The target is a DUF952 domain-containing protein from Hymenobacter.

Target sequence: MQFYYRITEVKTWLTAQHTGFFASPDLVVTGFIHASPRHQVLTTANLYFPNESELLALEIDPVLLREAGVELELIWRGERQETFAHIFGAIPISAIRRVLELRRNAAGEFSIQTEPSG

Starting minibinder: MRELLERLLEDPEAVFDVLDELRRQGLSPEFIEAIFLEALGVSPEEIERLRRERGPSADERLARIREDLAIFLARGEAEANPNYPRD

In silico complex, binder last:
Amino acid sequence: MQFYYRITEVKTWLTAQHTGFFASPDLVVTGFIHASPRHQVLTTANLYFPNESELLALEIDPVLLREAGVELELIWRGERQETFAHIFGAIPISAIRRVLELRRNAAGEFSIQTEPSG
Amino acid sequence: MRELLERLLEDPEAVFDVLDELRRQGLSPEFIEAIFLEALGVSPEEIERLRRERGPSADERLARIREDLAIFLARGEAEANPNYPRD
């Protein structure tokens, strides 16, 4: 089973822990939350979050998501040469397995801080 | 949901009607709270207090709702762009 990752700010994750649900701006604008496969996390962070210095990647289990009644669709993106996920609803925190910390290095690019094996 | 929230860009006082409508649609209180905190920077409970008892800074609070919402929607638009702005 492949996990998918939602990049977010620390503040948004804290709100989700309080309410039990993660909601991001794309959910409101497009009707779904964008999520990336593991090896696209840093590329997506650098592409969509150019002004942030600290981010989180929420590791989402598609099985737990579906059990909570939230639909996930897999979408091939030719320009990225990768399959991404669209999540059609707020994500219950019970579907989020763990949180990876992302911080910019000296070159200005994000790197993952919580798992140095990489 | 987007159209309902967009009313607040023109008239932040519509937030009371927006909250009432979301509840009428049957959305869970927890989901509504998540949206309000993320998009507007205020909780539904705080909105109910503003409805009942307008304090001296109510206009400032309502104006901040507009500012927070504008930023939130702009972030959503950026994430919706599959060819993130390079043209």

All structures and binding effects described here were computed by a prediction model, and none was measured in a lab.

The first step made the swaps L37I/L73N in the binder. L37 had rested against the target's T15, while L73 only grazed its V28 and V29. Predicted binding was sharply reduced, and the model could no longer place the binder with confidence. Isoleucine and asparagine both tend to suit a helix less well than leucine, which may have mattered, but the two effects could not be separated.

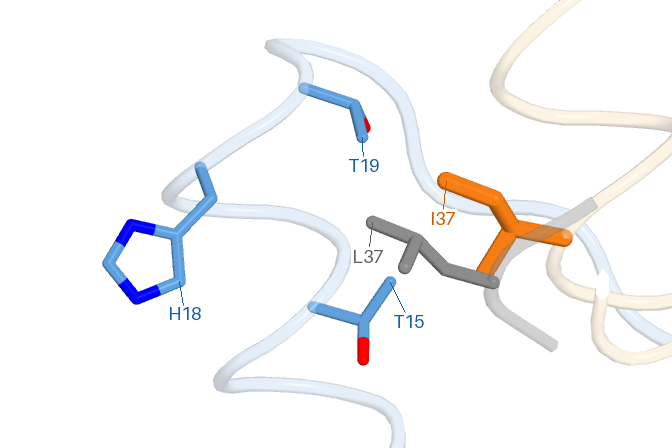
L37I near the target's T15, H18 and T19, with the old side chain in gray, the new one in orange and target residues in blue. Here and below, any dashes link polar atoms that lie close in one sampled model; the discussion ignores those that don't recur across predictions.

Next came Y84R, in a loop near the binder's tail, where the tyrosine lightly brushed the target's Y48. Predicted binding was unchanged. The arginine found no lasting contact, suggesting that the ring's light touch had been worth little. The starting design remained the baseline.

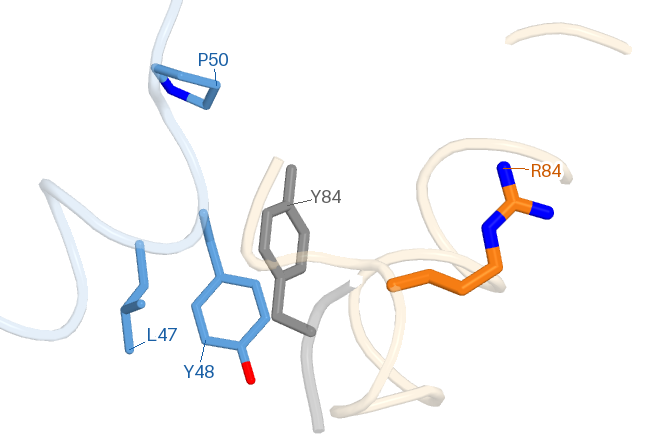
Y84R with the target's L47, Y48 and P50.

Step three combined E38K/F72Y. The binder's E38 had hydrogen-bonded to and packed against the target's T12 and T15, and its F72 lay against the target's S24, P25 and V28. The modelled interaction got much weaker, with no reliable docked arrangement. Lysine cannot accept hydrogen bonds from threonines as glutamate does, and tyrosine adds a polar hydroxyl to a ring beside greasy side chains. Either could have been responsible.

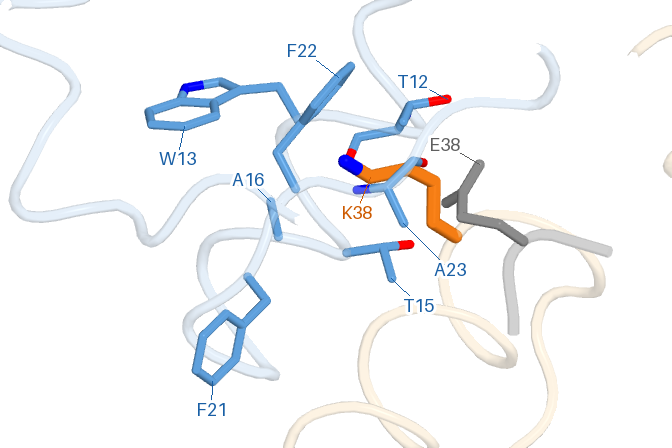
E38K, laid onto the earlier design's pose, with target residues including T12, T15 and A23.

The fourth step was F31Y alone. This phenylalanine, in the binder's third helix, had packed against the target's L27 and A90. Predicted binding improved, and the variant became the baseline. The tyrosine sat against the target's F21 and A90 and formed a hydrogen bond to the backbone of A90, while the binder's A34 also gained contact with F21. The likely advantage was that tyrosine kept a broad aromatic face for packing and added a hydroxyl within reach of a backbone partner in the target's loop.

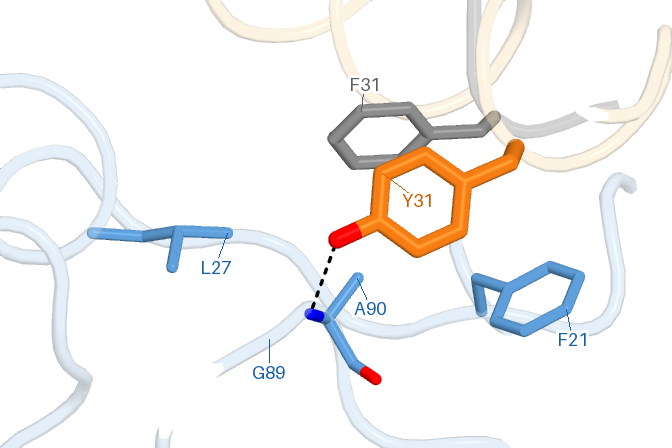
F31Y with the target's F21, L27, G89 and A90.

R2K followed, in the binder's first helix. The arginine had leaned on the target's V28 and V29 and hydrogen-bonded to the backbone of V29. The modelled interaction held steady, so the baseline kept R2. Lysine lost the hydrogen bond but still lay against both valines, hinting that the long hydrocarbon stem shared by these residues mattered more than the tip.

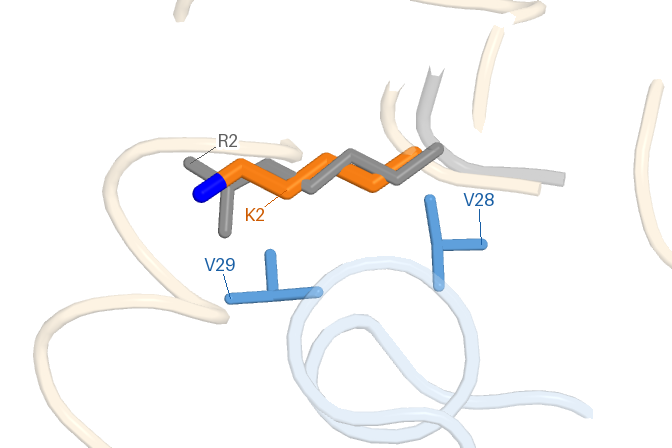
R2K beside the target's V28 and V29.

Step six tried R86P in the binder's tail, where the arginine had been in contact with the target's L47. Predicted binding was about the same, and the swap was set aside. Proline only skimmed the target's Y48 and P50, and the binder's E79 picked up contact with the target's P25. The tail apparently contributed too little here for such a different side chain to matter.

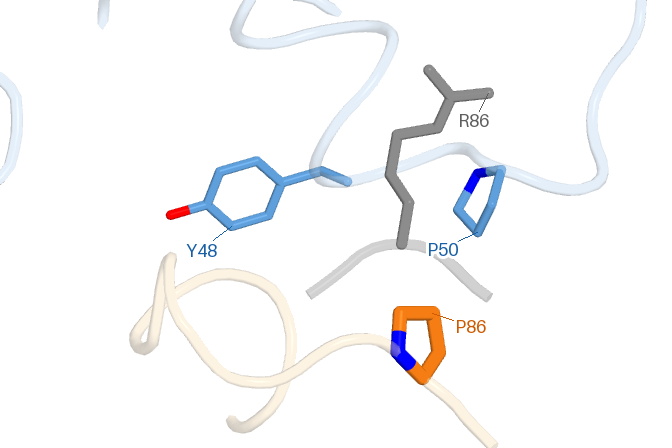
R86P near the target's Y48 and P50, with the old binder laid onto the new pose.

The seventh step changed both ends of the binder with M1G/Y84A. M1 had packed against the target's V28, while Y84 had no consistent partner in this baseline. Predicted binding fell steeply, and no trustworthy placement emerged. Glycine has no side chain to cover the valine, and position 84 had already tolerated arginine, so M1G was the more plausible cause. It was never tested alone, however.

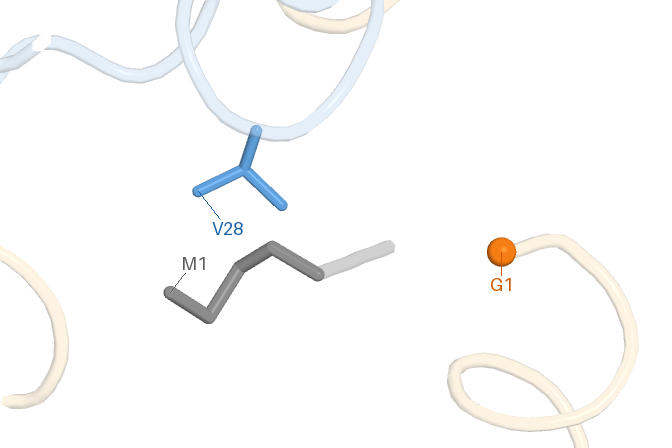
M1G, laid onto the earlier design's pose, beside the target's V28.

Then came E38L by itself, replacing the binder glutamate that nestled against the target's T12 and T15 and hydrogen-bonded to both. The modelled interaction became far weaker. Leucine lay against the target's A23 and S24 instead. Elsewhere, the binder's A34 lost contact with the target's F21, and its E79 gained contact with the target's P25. A purely nonpolar side chain cannot engage threonine hydroxyls, and its new packing seemed a poor substitute.

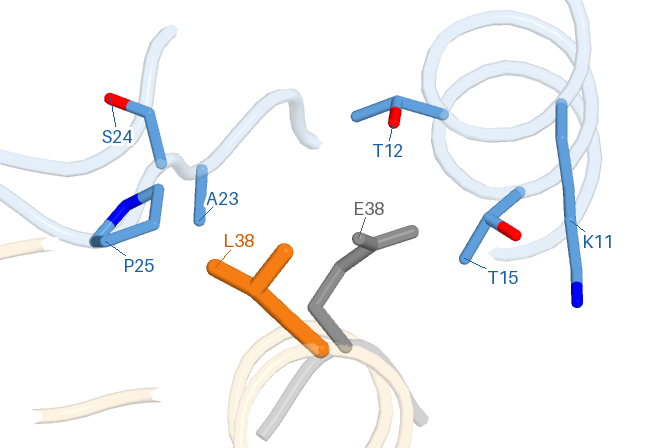
E38L with target residues including T12, T15, A23 and S24.

Step nine was E38S/N81D, pairing a swap of that same threonine-bound glutamate with one at a binder loop asparagine that had no regular contact. Predicted binding was greatly reduced, and the binder shifted on the target. S38 touched the target's A23, while D81 formed a salt bridge with the target's R6 but also pressed against its negatively charged D26. The binder's A39 and Y84 found new contacts, yet its M1 and R2 came away from the target's valines. Serine may have been too short to stand in for glutamate, though the aspartate could also have driven the shift.

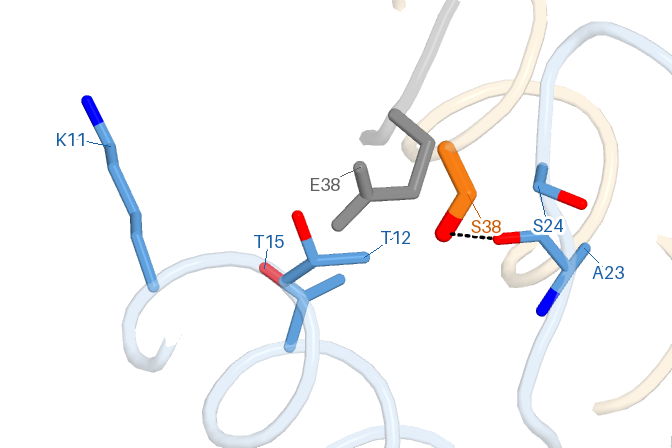
E38S with target residues including T12, T15, A23 and S24.

The tenth step introduced A78M/E79R in the binder's fifth helix. A78 had no stable contact with the target. E79 had a mixed environment: it made a salt bridge with the target's R6 and a hydrogen bond to the backbone of the target's D26, but also packed against that residue despite their shared negative charge. The modelled interaction got weaker. R79 lay against the target's Y48 and F49 with its positive charge close to R6, and M78 just grazed Y48. Reversing the charge may simply have traded one repulsion for another, although the methionine's part was unclear.

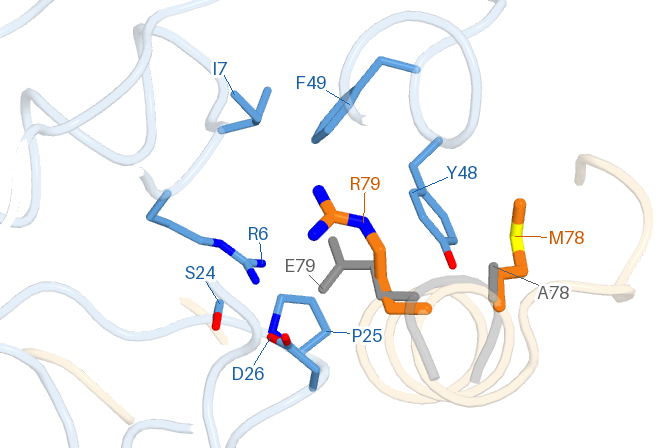
E79R and A78M with target residues including R6, D26, Y48 and F49.

Y84R returned in step eleven, now on the F31Y baseline, where the binder's Y84 had no settled contact. There was no real change in predicted binding, and the swap was not kept. Arginine found no partner either, and the binder's E79 lost its hydrogen bond to the backbone of the target's D26 at no evident cost.

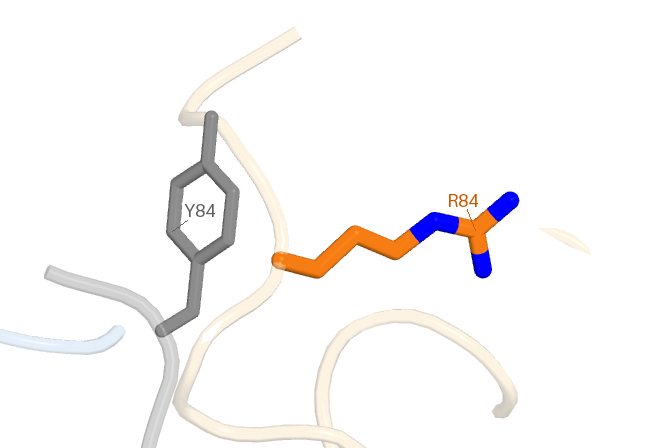
Y84R, with no target residue close enough to be drawn.

Step twelve was A78G, at a binder alanine with no sustained contact of its own. Predicted binding was reduced. Glycine made no contact either, while the binder's E79 gained packing on the target's P25 and the backbone of its Y84 hydrogen-bonded to the target's Y48. Those contacts did not explain the loss. One possibility is that flexible glycine loosened the helix that presents F72 and its neighbors to the target.

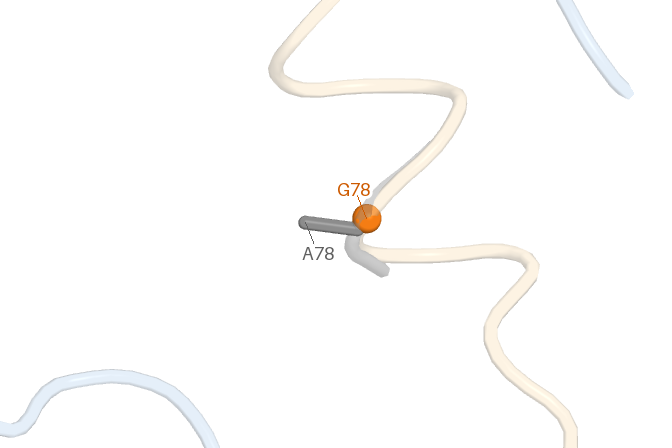
A78G, with no target residue near enough to show.

The thirteenth step brought together E30G/E79M. The binder's E30 had rested on the target's F21, and its E79 was still paired with the target's R6 while lying against, and hydrogen-bonding to, the like-charged D26. The modelled interaction got stronger, and both swaps entered the baseline. M79 packed against the target's P25 and D26, G30 only brushed its T19 and F21, and the binder's E38 lost its packing on the target's T15. A neutral, flexible methionine could plausibly cover the proline without being repelled by either charge, which may have outweighed the lost salt bridge. Removing an acid from beside an aromatic ring might have helped too, so neither swap could take sole credit.

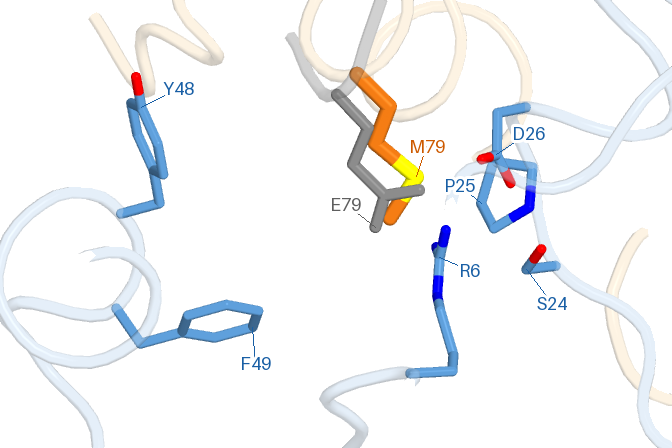
E79M with target residues including R6, P25 and D26.

Y31I/G76L was next. The binder's Y31 had been packed against the target's F21 and A90, with its hydrogen bond to the A90 backbone, and its G76 lay just within reach of the target's P25, D26 and V29. Predicted binding dropped heavily, leaving the binder without a credible position on the target. Isoleucine lacks both the ring and the hydroxyl of tyrosine, and leucine may have been too bulky for the space glycine occupied. Either change, or both, could account for the drop.

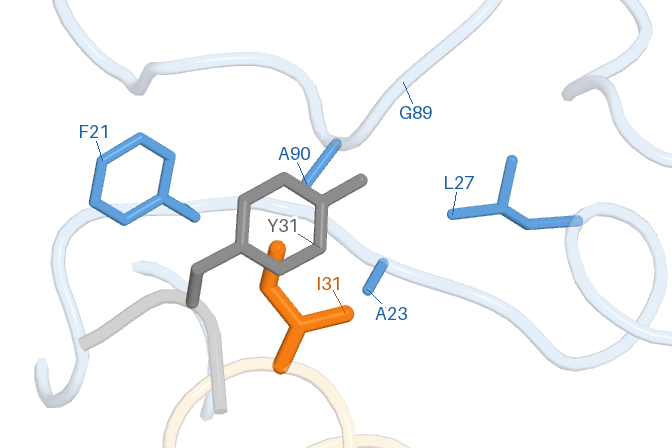
Y31I with target residues including F21, L27 and A90.

Step fifteen joined two familiar swaps as R2K/R86P. The binder's R2 still held the target's V28 and V29 and bonded to the V29 backbone, while its R86 made only glancing contact with the target's L47, Y48 and P50. Predicted binding stayed level, and the baseline stood. K2 kept the valine packing without the hydrogen bond, P86 settled against Y48 and P50, and the binder's E38 regained a hydrogen bond to the target's T12. As when they were tried separately, these swaps seemed to alter only minor contacts.

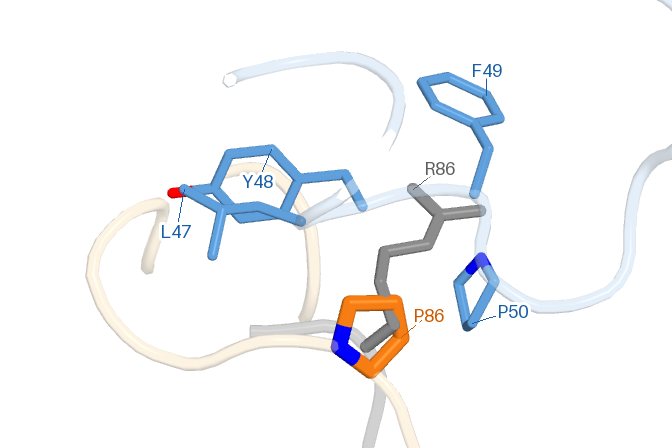
R86P with the target's L47, Y48, F49 and P50.

The sixteenth step, Y84F, removed the hydroxyl from a binder tyrosine that in this baseline packed against the target's Y48. The modelled interaction was essentially unchanged, so tyrosine stayed. Phenylalanine made only faint contact with Y48, and the binder's R75 formed a salt bridge with the target's E9. Position 84 again looked peripheral.

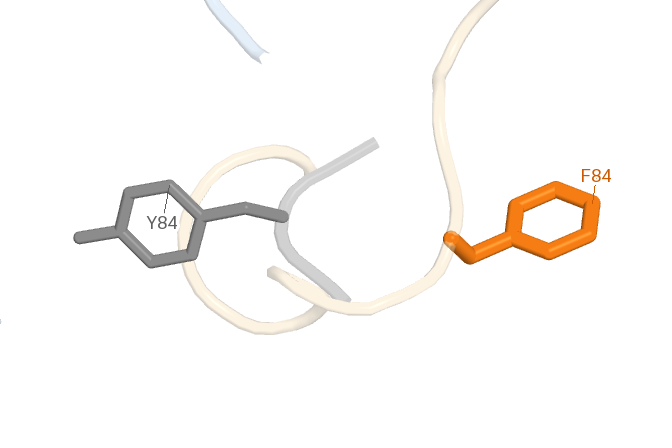
Y84F, with the old binder laid onto the new pose and no target residue close enough to be drawn.

R2K was then retried alone, replacing the binder arginine that lay across the target's V28 and V29 and bonded to the V29 backbone. Predicted binding neither rose nor fell appreciably, and arginine was retained. This time lysine packed only against V29, which suggested some latitude in how a long side chain sat here.

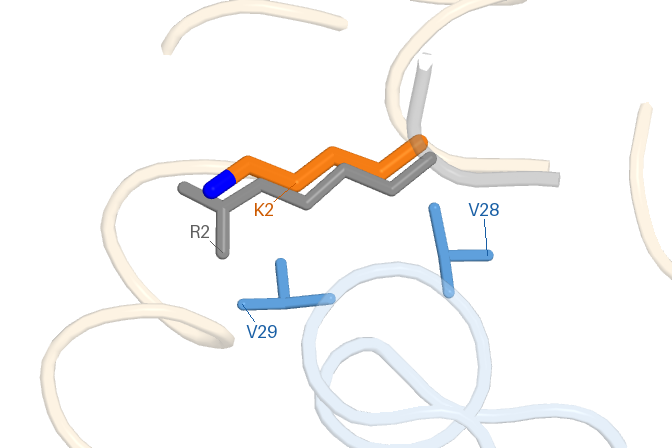
R2K next to the target's V28 and V29.

Step eighteen applied R2V/E38L. The binder's R2 had its usual packing and backbone bond at the target's valines, while its E38 now simply packed against the target's T12. The modelled interaction weakened, and neither swap was adopted. V2 hardly reached V28 and V29, and L38 turned to the target's A23, S24 and P25. The short valine may have cost some packing, and leucine at 38 had already done harm alone. Since the glutamate showed no hydrogen bonds in this baseline, its value may also have involved its charge or its fit beside T12.

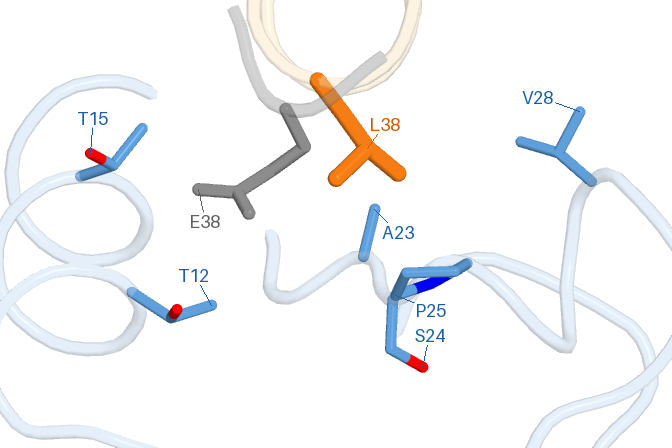
E38L with target residues including T12, A23, S24 and P25.

The best design overall was the one from step thirteen, carrying E30G/F31Y/E79M. Its predicted binding was greatly improved over the starting design, and its interface was modelled with confidence.

Final minibinder: MRELLERLLEDPEAVFDVLDELRRQGLSPGYIEAIFLEALGVSPEEIERLRRERGPSADERLARIREDLAIFLARGEAMANPNYPRD

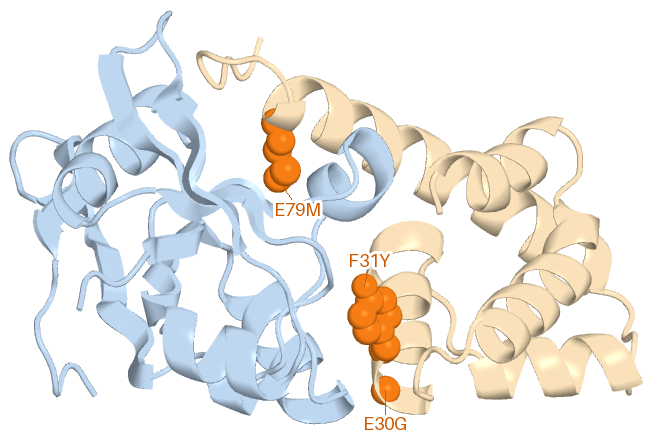
The whole final complex, with the target in pale blue, the binder in pale orange and the side chains that differ from the start as orange spheres.

For this target, the predictions favor a binder that covers two neighboring areas. Along the target's T12 to F21 and its A90, they favor tyrosine at binder position 31, offering a ring for F21 and a hydroxyl for the A90 backbone, and glutamate at 38 beside T12. The binder's E33, A34 and L37 complete this face, with E33 hydrogen-bonding to the target's H18.

Across the target's S24 to V29, the predictions mostly favor hydrocarbon surface, supplied by the binder's M1, L5 and F72 and supported by R2, R75 and E77. Position 2 accepts either long basic residue. At 79, between the target's oppositely charged R6 and D26, neutral methionine is favored, at least together with glycine at 30. Tail positions 84 and 86 appear forgiving.

The clearest swaps to avoid are leucine at binder position 38 and glycine at 78, each of which reduced predicted binding alone. Evidence from paired swaps also cautions against other replacements of E38, a positive charge at 79, stripping the side chain from position 1, losing the ring at 31 and adding bulk at 76.